User: The target is the DUF2286 domain-containing protein from Thermoproteaceae.

Target sequence: MYRVYDRRVEIPIRISKGADEQARLRKLERWPREAGMTVVLDESGSNFSKLVQIYAADYGLELGEKKWDVKTEGDTIRAKLEIPLLKGGEVKGVAVMDVQIPKTPGGEEGNNVVYTADVQYYIEIDEQVLAESTTSGVVEFTL

Starting nanobody, numbered sequentially: DVQLVESGGGLVQPGGSLRLSCAASESPLSSYVMAWYRQGPGEQRELVAVISPKGNTIYADSVKGRFTISRDNAKNMVYLLMSNLRPEDTAVYYCNRFMSGPWGQGTQVTVSS

Backbone model:
């Protein structure tokens, strides 16, 4: 069984206007590795890591080492997190989070420039998608 | 559309117990990961407990050992048994599919002397 992956979660990222544009872009390029995983997954009330944990438990699996791949593709910063799901060291599934951050700001709020991270996720075990992003969530970050 | 109705809240003394109920009217809950959340006055909504289709559970650290989430798929119900209640457990409690919206009205739990 599988599910169609069809929704993105938007997350505003606020960076002080005091930083020039290049400083803000450097923060955005580092955000996924330095803060994004922890803040998006654990600190925001969205609990992707808990969702991964509980599905892994249903299938007798353990979470493997988290792998981030971050790159800039044109005017978009893209970060992909993969968490392998293991049984006896053998990969039986994967949890994926895919983050895309346009370098063009979405707007300004007070003393901040606002950027928008688009987040998608899914959990797949035995070639079946068990969960995927279906919620428009607003999790706000200030860097 | 799934409509979820929370009930069972009320006023209770510290150390007391309450059992909250979550009912769905139109769709079976049995295949979903279900959760209880709470929102205290002026606070953000926070996760309290999660239960998987197969009955595995995760709890927020603040409620471990005191709260028990359970489900009765035959009755299409999810429950939260709250024991040894503290004033800081005062909140509106919400039931939902884990990581999903929209939210119902919730049920108020007030823990006060």
């Amino acid at each position: 069984m599988y599910r169609v992956y069809d929704r993105r979660v938007e997350i505003p990222i606020r960076i002080s206007k005091g930083a020039d544009e290049q400083a803000r872009l450097r923060k955005l390029e580092r955000w996924p590795r330095e803060a994004g995983m922890t803040v998006v997954l654990d600190e925001s009330g969205s609990n992707f890591s808990k969702l991964v944990q509980i599905y892994a438990a249903d299938y007798g699996l353990e979470l493997g080492e988290k792998k981030w791949d971050v790159k800039t593709e044109g005017d978009t910063i893209r970060a992909k997190l993969e968490i392998p799901l293991l049984k006896g060291g053998e990969v039986k599934g994967v949890a994926v989070m895919d983050v895309q951050i346009p370098k063009t700001p979405g707007g300004e709020e007070g003393n901040n420039v606002v950027y928008t991270a688009d987040v998608q996720y899914y959990i797949e075990i035995d070639e079946q998608v068990l969960a995927e992003s279906t919620t428009s969530g607003v999790v706000e970050f200030t860097l | 559309d799934v409509q979820l109705v929370e009930s069972g809240g009320g006023l209770v003394q510290p150390g007391g117990s309450l059992r909250l109920s979550c009912a769905a009217s139109e769709s079976p809950l049995s295949s979903y990961v279900m959760a209880w959340y709470r929102q205290g006055p002026g606070e953000q909504r926070e996760l309290v407990a999660v239960i998987s289709p197969k009955g595995n559970t995760i709890y927020a650290d603040s409620v471990k050992g005191r709260f028990t989430i359970s489900r009765d798929n035959a009755k299409n119900m999810v429950y939260l048994l709250m024991s040894n209640l503290r004033p800081e457990d005062t909140a509106v409690y919400y039931c939902n599919r884990f990581m999903s919206g929209p939210w119902g009205q919730g049920t108020q739990v007030t823990v006060s002397s």

All structures and binding effects here are predictions, not measurements.

What does Phe98Tyr+Met99Leu+Ser100Gly do in the binder's CDR3?

Model: It ranks higher and becomes the running best. Tyr98 keeps phenylalanine's packing against target Lys50 and Leu51 and adds Ser46. Leu99 retains methionine's contacts with target Asn47, Leu51 and Tyr121, adds Leu41, Ser46 and Phe48, and hydrogen-bonds to Tyr121 through its backbone. Gly100 makes only faint contact. Branched leucine may fill this largely hydrophobic patch better, though the changes share the credit.

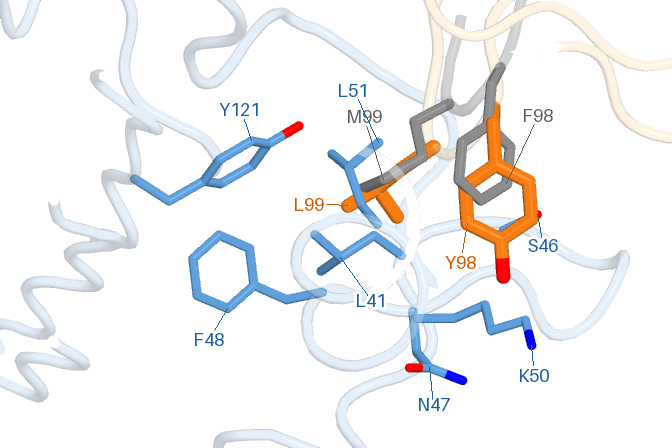
Met99Leu and Phe98Tyr (old side chains gray, new orange) beside target Phe48, Lys50, Leu51 and Tyr121 (blue). Only one of the repeated predictions is pictured each time, with dashes for its possible hydrogen bonds; only those that persist from model to model count as bonds in the text.

User: Building on that, Ser31Arg+Asn56Glu?

Model: This is expected to be a stronger binder, and both changes carry forward. In CDR1, Arg31 preserves serine's backbone hydrogen bond to target Tyr55, while its long side chain reaches Leu130 and bonds to Val129's backbone. In CDR2, Glu56 gives up asparagine's hydrogen bond to target Asp58, so arginine's reach is the likelier benefit.

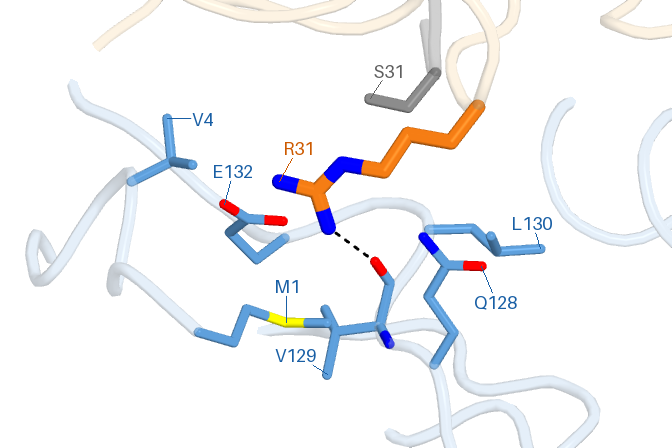
Ser31Arg with target Gln128, Val129 and Leu130.

User: And Ser52Asn+Gly100Asn+Gly101Pro+Pro102Tyr?

Model: It ranks far lower than the running best, with no reliable binding arrangement predicted. Binder Ser52 normally hydrogen-bonds to target Asp58, and Pro102 rests against target Tyr5. Replacing both glycines and moving the proline could distort CDR3.

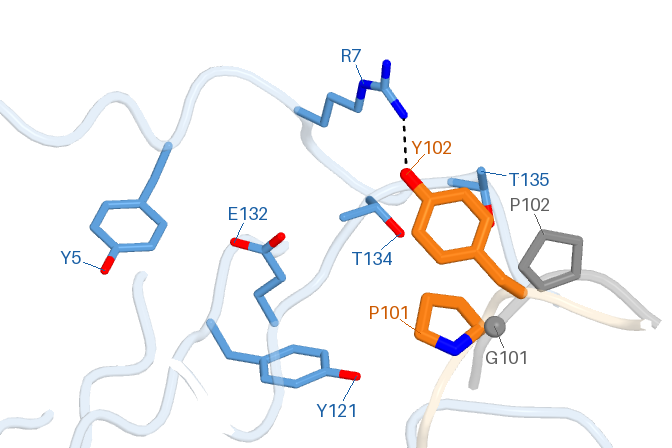
Pro102Tyr and Gly101Pro near target Tyr5, Arg7 and Thr134.

User: What about Tyr98Val+Gly101His?

Model: A much weaker binder is expected, and its placement is uncertain. In the running best, Tyr98 lies against target Ser46, Lys50 and Leu51 and bonds to Asn47's backbone. Valine lacks both the ring and the hydroxyl, while histidine adds bulk where glycine only grazes the target.

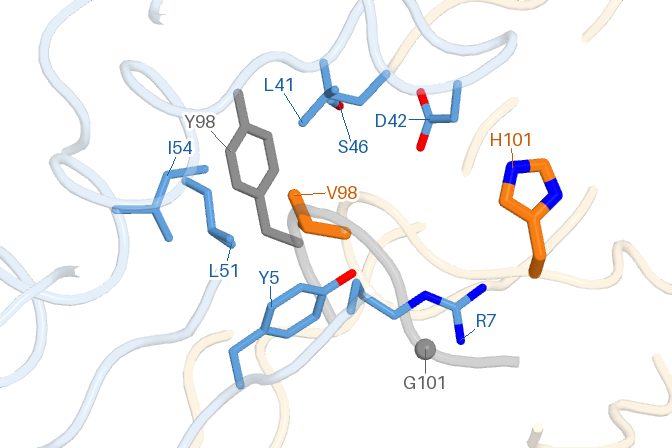
Tyr98Val and Gly101His near target Tyr5, Ser46 and Leu51.

User: How does Tyr32Arg+Ser52Asn+Leu99Val fare?

Model: It ranks much lower and has no dependable docked structure. The changes affect binder Tyr32's packing on target Leu130, Ser52's bond to target Asp58, and Leu99's broad contact. Valine may be too short for that patch.

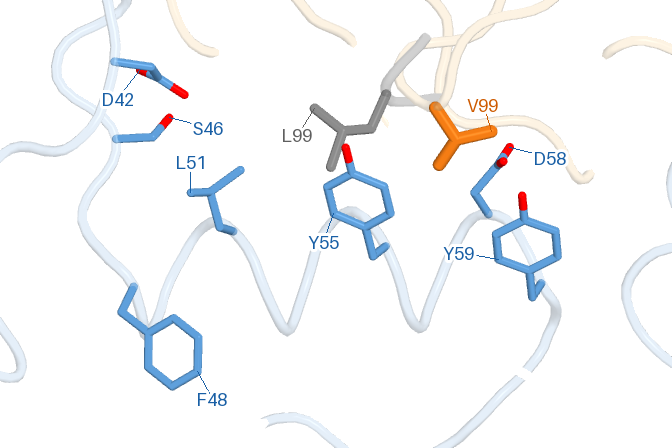
Leu99Val with target Ser46, Phe48 and Leu51.

User: Leu99Lys+Pro102Ile?

Model: The variant is expected to be a far weaker binder, with no clear position on the target. Lysine would bring a charge to where leucine meets target Phe48 and Leu51, probably at a cost. Isoleucine also replaces the rigid proline beside target Tyr5.

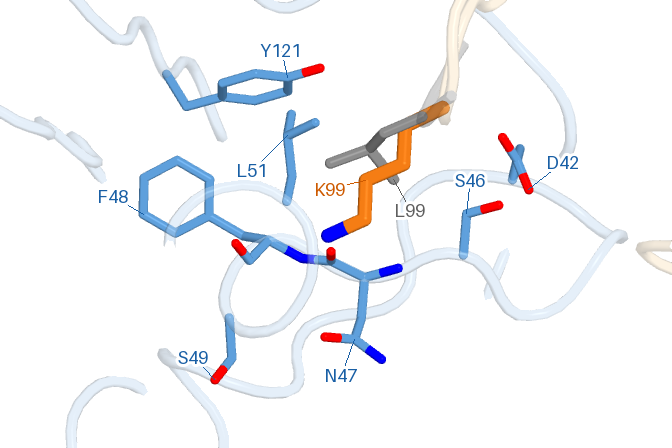
Leu99Lys, overlaid on the earlier pose, near target Phe48, Leu51 and Tyr121.

User: What happens with Arg31Pro+Tyr98Asp+Leu99Phe+Gly100Pro?

Model: This ranks far below the running best, and the complex is unresolved. Proline cannot reproduce Arg31's reach to target Val129 and Leu130, aspartate puts a charge where Tyr98's ring meets target Leu51, and phenylalanine may fit leucine's site poorly.

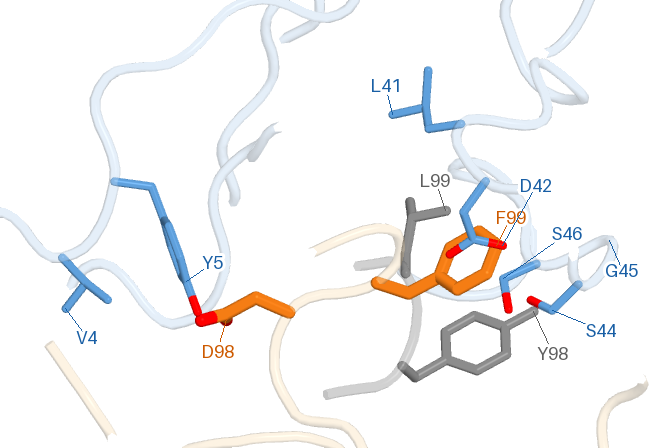
Leu99Phe and Tyr98Asp, overlaid on the earlier pose, near target Leu41, Asp42 and Ser46.

User: And Tyr32Asp+Tyr98Glu+Gly100Asp+Gly101Ile?

Model: Expect a much weaker binder, without a trustworthy pose. Acids replace the rings that contact target Leu130 and Leu51, and CDR3 loses both flexible glycines. Either loss could contribute.

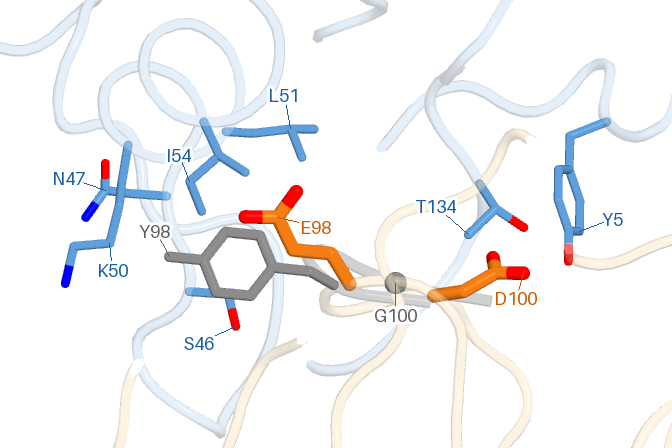
Tyr98Glu and Gly100Asp, overlaid on the earlier pose, near target Lys50, Leu51 and Thr134.

User: What about Arg31Tyr+Val33Arg+Pro53Ala+Tyr98Trp?

Model: It ranks far lower, and no convincing complex emerges. Binder Val33 normally nestles against target Leu51, Ile54 and Tyr55, an unpromising place for a long, charged arginine. Pro53's packing on target Tyr55 and the hydrogen-bonding side chains at 31 and 98 change too, so the cause is unclear.

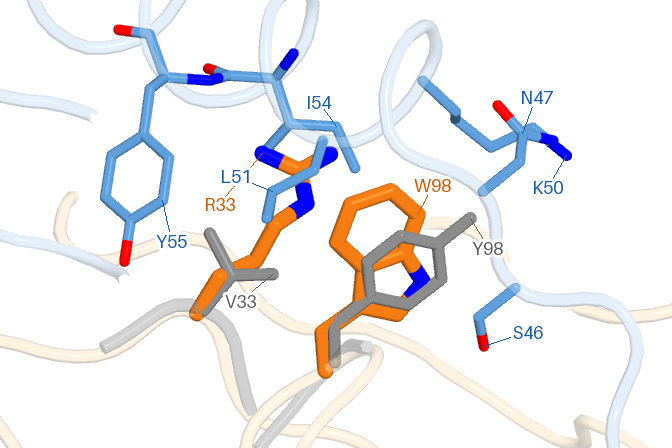
Tyr98Trp and Val33Arg, overlaid on the earlier pose, near target Leu51, Ile54 and Tyr55.

User: Arg31Pro+Tyr98Asp+Leu99Phe+Gly100Leu?

Model: This also ranks much lower, with its docking uncertain. Using leucine instead of proline at binder position 100 does not rescue the other three changes, which replace side chains contacting target Leu130, Lys50 and Phe48.

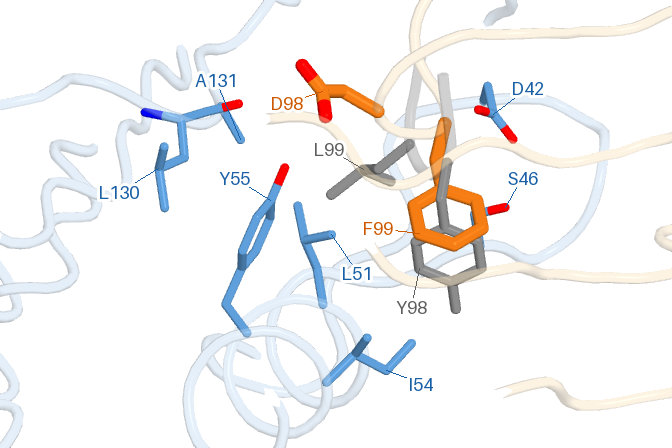
Leu99Phe and Tyr98Asp, overlaid on the earlier pose, near target Ser46, Leu51 and Ile54.

User: How about Tyr32Asn+Leu99Val+Gly100Tyr?

Model: It is expected to be a far weaker binder. Val99 keeps only target Leu41 and Leu51, losing Ser46, Asn47, Phe48 and Tyr121. Asn32 merely brushes target Leu130, and Tyr98 loses its bond to target Asn47. Tyr100 gains contact with target Leu41 and Gly137, apparently too little to compensate.

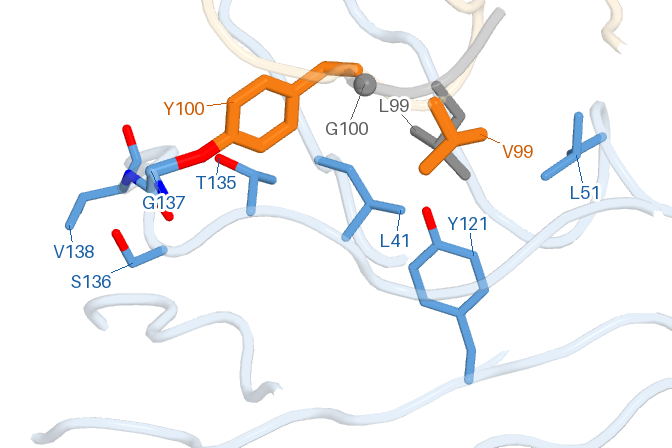
Leu99Val and Gly100Tyr with target Leu41, Leu51 and Gly137.

User: And Pro53Met+Gly100Arg?

Model: The pair ranks far lower and cannot be placed reliably. Flexible methionine replaces the proline against target Tyr55, possibly loosening CDR2. Arginine may crowd the spot where glycine skims target Thr134.

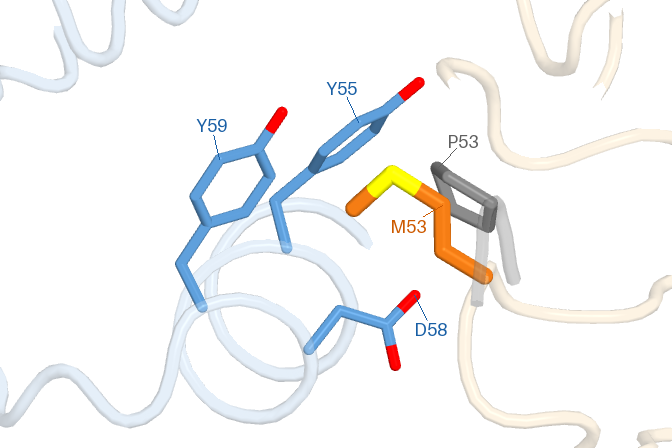
Pro53Met with target Tyr55, Asp58 and Tyr59.

User: What does Ser52Arg+Gly100Leu do?

Model: It yields what is expected to be a much weaker binder, with no settled pose. Arginine could in principle pair with target Asp58, but may be too long to substitute for serine's close hydrogen bond. Leucine at binder position 100 could equally be responsible.

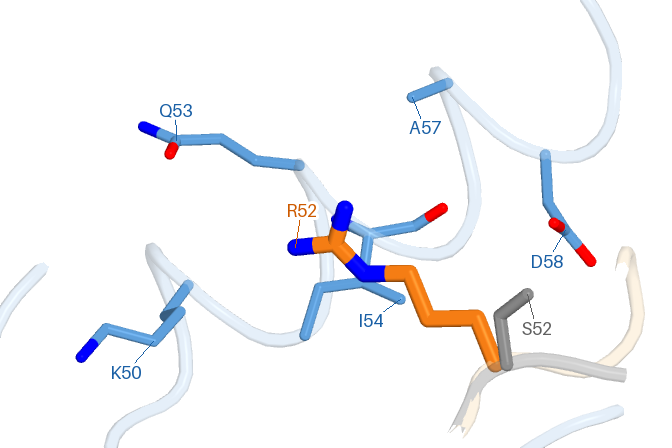
Ser52Arg, overlaid on the earlier pose, near target Ile54, Ala57 and Asp58.

User: Tyr32Asn+Pro53Thr+Arg97Lys?

Model: This variant ranks far lower, and the binder shifts. Thr53 bonds to target Asp58 instead of packing on Tyr55, Asn32 trades packing on target Leu130 for a bond to its backbone, and Lys97 stays peripheral. Arg31 finds new partners but loses target Tyr55, Val33 loses target Leu51, and binder Tyr37 loses its bond to target Ser46. The new hydrogen bonds seem not to repay the disturbed fit.

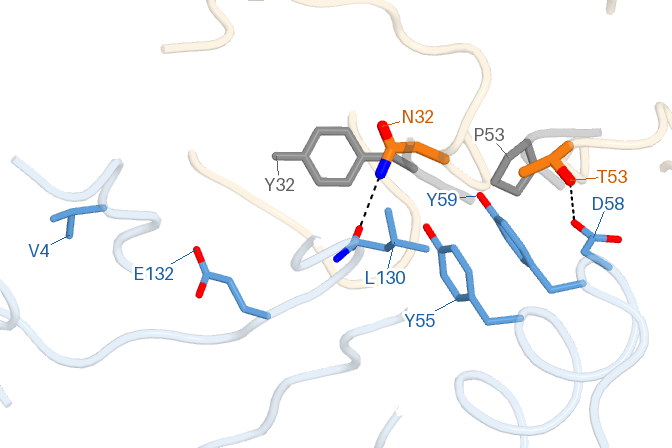
Pro53Thr and Tyr32Asn with target Tyr55, Asp58 and Leu130.

User: And Leu29Ile+Tyr32Ser+Lys54His+Gly55Ser?

Model: It ranks higher and takes over as the running best. His54 keeps lysine's packing and backbone bond with target Asp58, adding a side-chain bond there and packing against Tyr59. A ring that can donate hydrogen bonds plausibly suits this acid and aromatic pair. Ser32 gives up target Leu130, so that tyrosine contact appears dispensable, while Arg31 gains a bond to target Gln128. Ser55 grazes target Asp58, and position 29 still has no lasting contact. No change is tested alone.

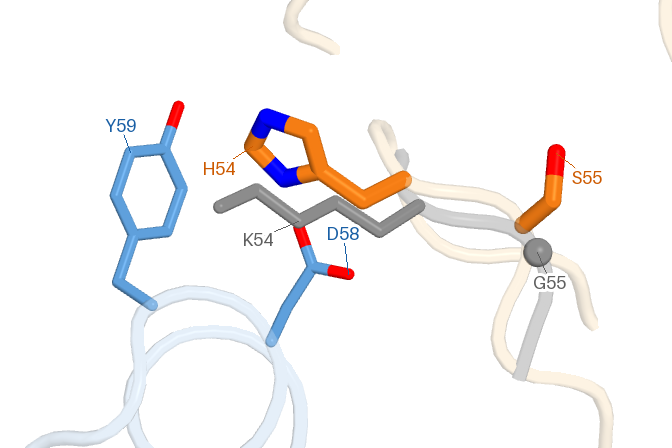
Lys54His and Gly55Ser beside target Asp58 and Tyr59.

User: From there, Val33Ile+Gly100Ala?

Model: A far weaker binder is expected, so the running best stands. Ile33 retains target Ile54 and Tyr55 but loses valine's contact with Leu51. Ala100 touches the target as lightly as glycine. Tyr98 loses its bond to target Asn47, though a few contacts form elsewhere. The fit may be tight, but these modest differences do not fully explain so large a drop.

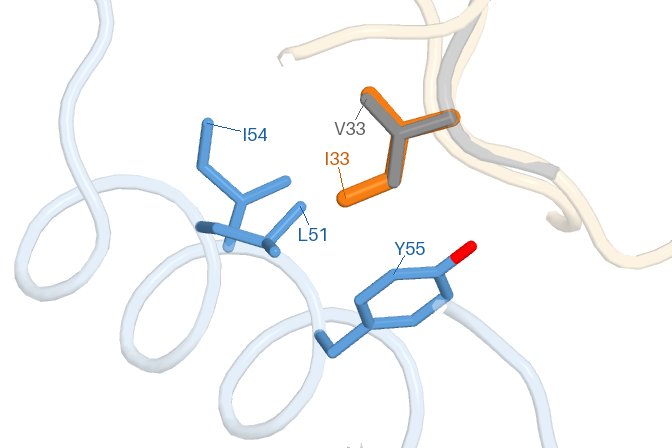
Val33Ile with target Leu51, Ile54 and Tyr55.

User: Which design is best overall, and what does this target want?

Model: The best combines Leu29Ile+Ser31Arg+Tyr32Ser+Lys54His+Gly55Ser+Asn56Glu+Phe98Tyr+Met99Leu+Ser100Gly. It ranks far higher than the start, with a confidently predicted interface.

Final sequence: DVQLVESGGGLVQPGGSLRLSCAASESPISRSVMAWYRQGPGEQRELVAVISPHSETIYADSVKGRFTISRDNAKNMVYLLMSNLRPEDTAVYYCNRYLGGPWGQGTQVTVSS

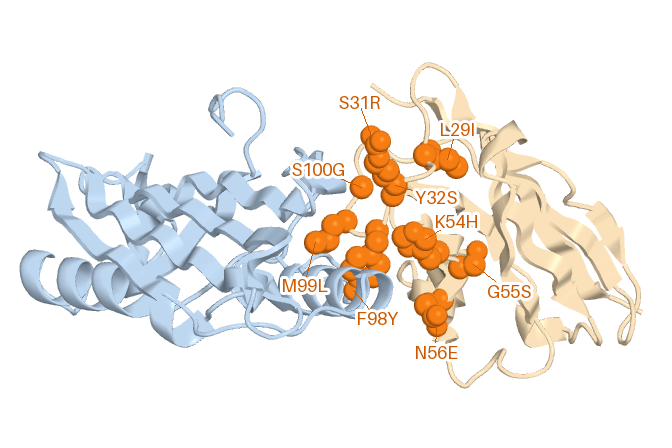
The final complex, target pale blue and binder pale orange, with side chains that differ from the start as orange spheres.

The predictions favor close packing along the target helix from Phe48 to Tyr59. The binder supplies leucine at 99 against Phe48 and Leu51, tyrosine at 98 against Lys50 and Leu51 with a bond to Asn47's backbone, compact valine at 33 against Leu51, Ile54 and Tyr55, and proline at 53 on Tyr55.

Around that core, they favor hydrogen-bonding side chains: binder Ser52 and His54 for target Asp58, long Arg31 reaching target Gln128 and Leu130, and framework Tyr37 for target Ser46.

They disfavor charges at binder positions 33, 98 and 99, resizing those residues or Ser52, losing Pro53, and replacing Gly100 or Gly101. Because every variant combines changes, these preferences remain inferences about individual positions.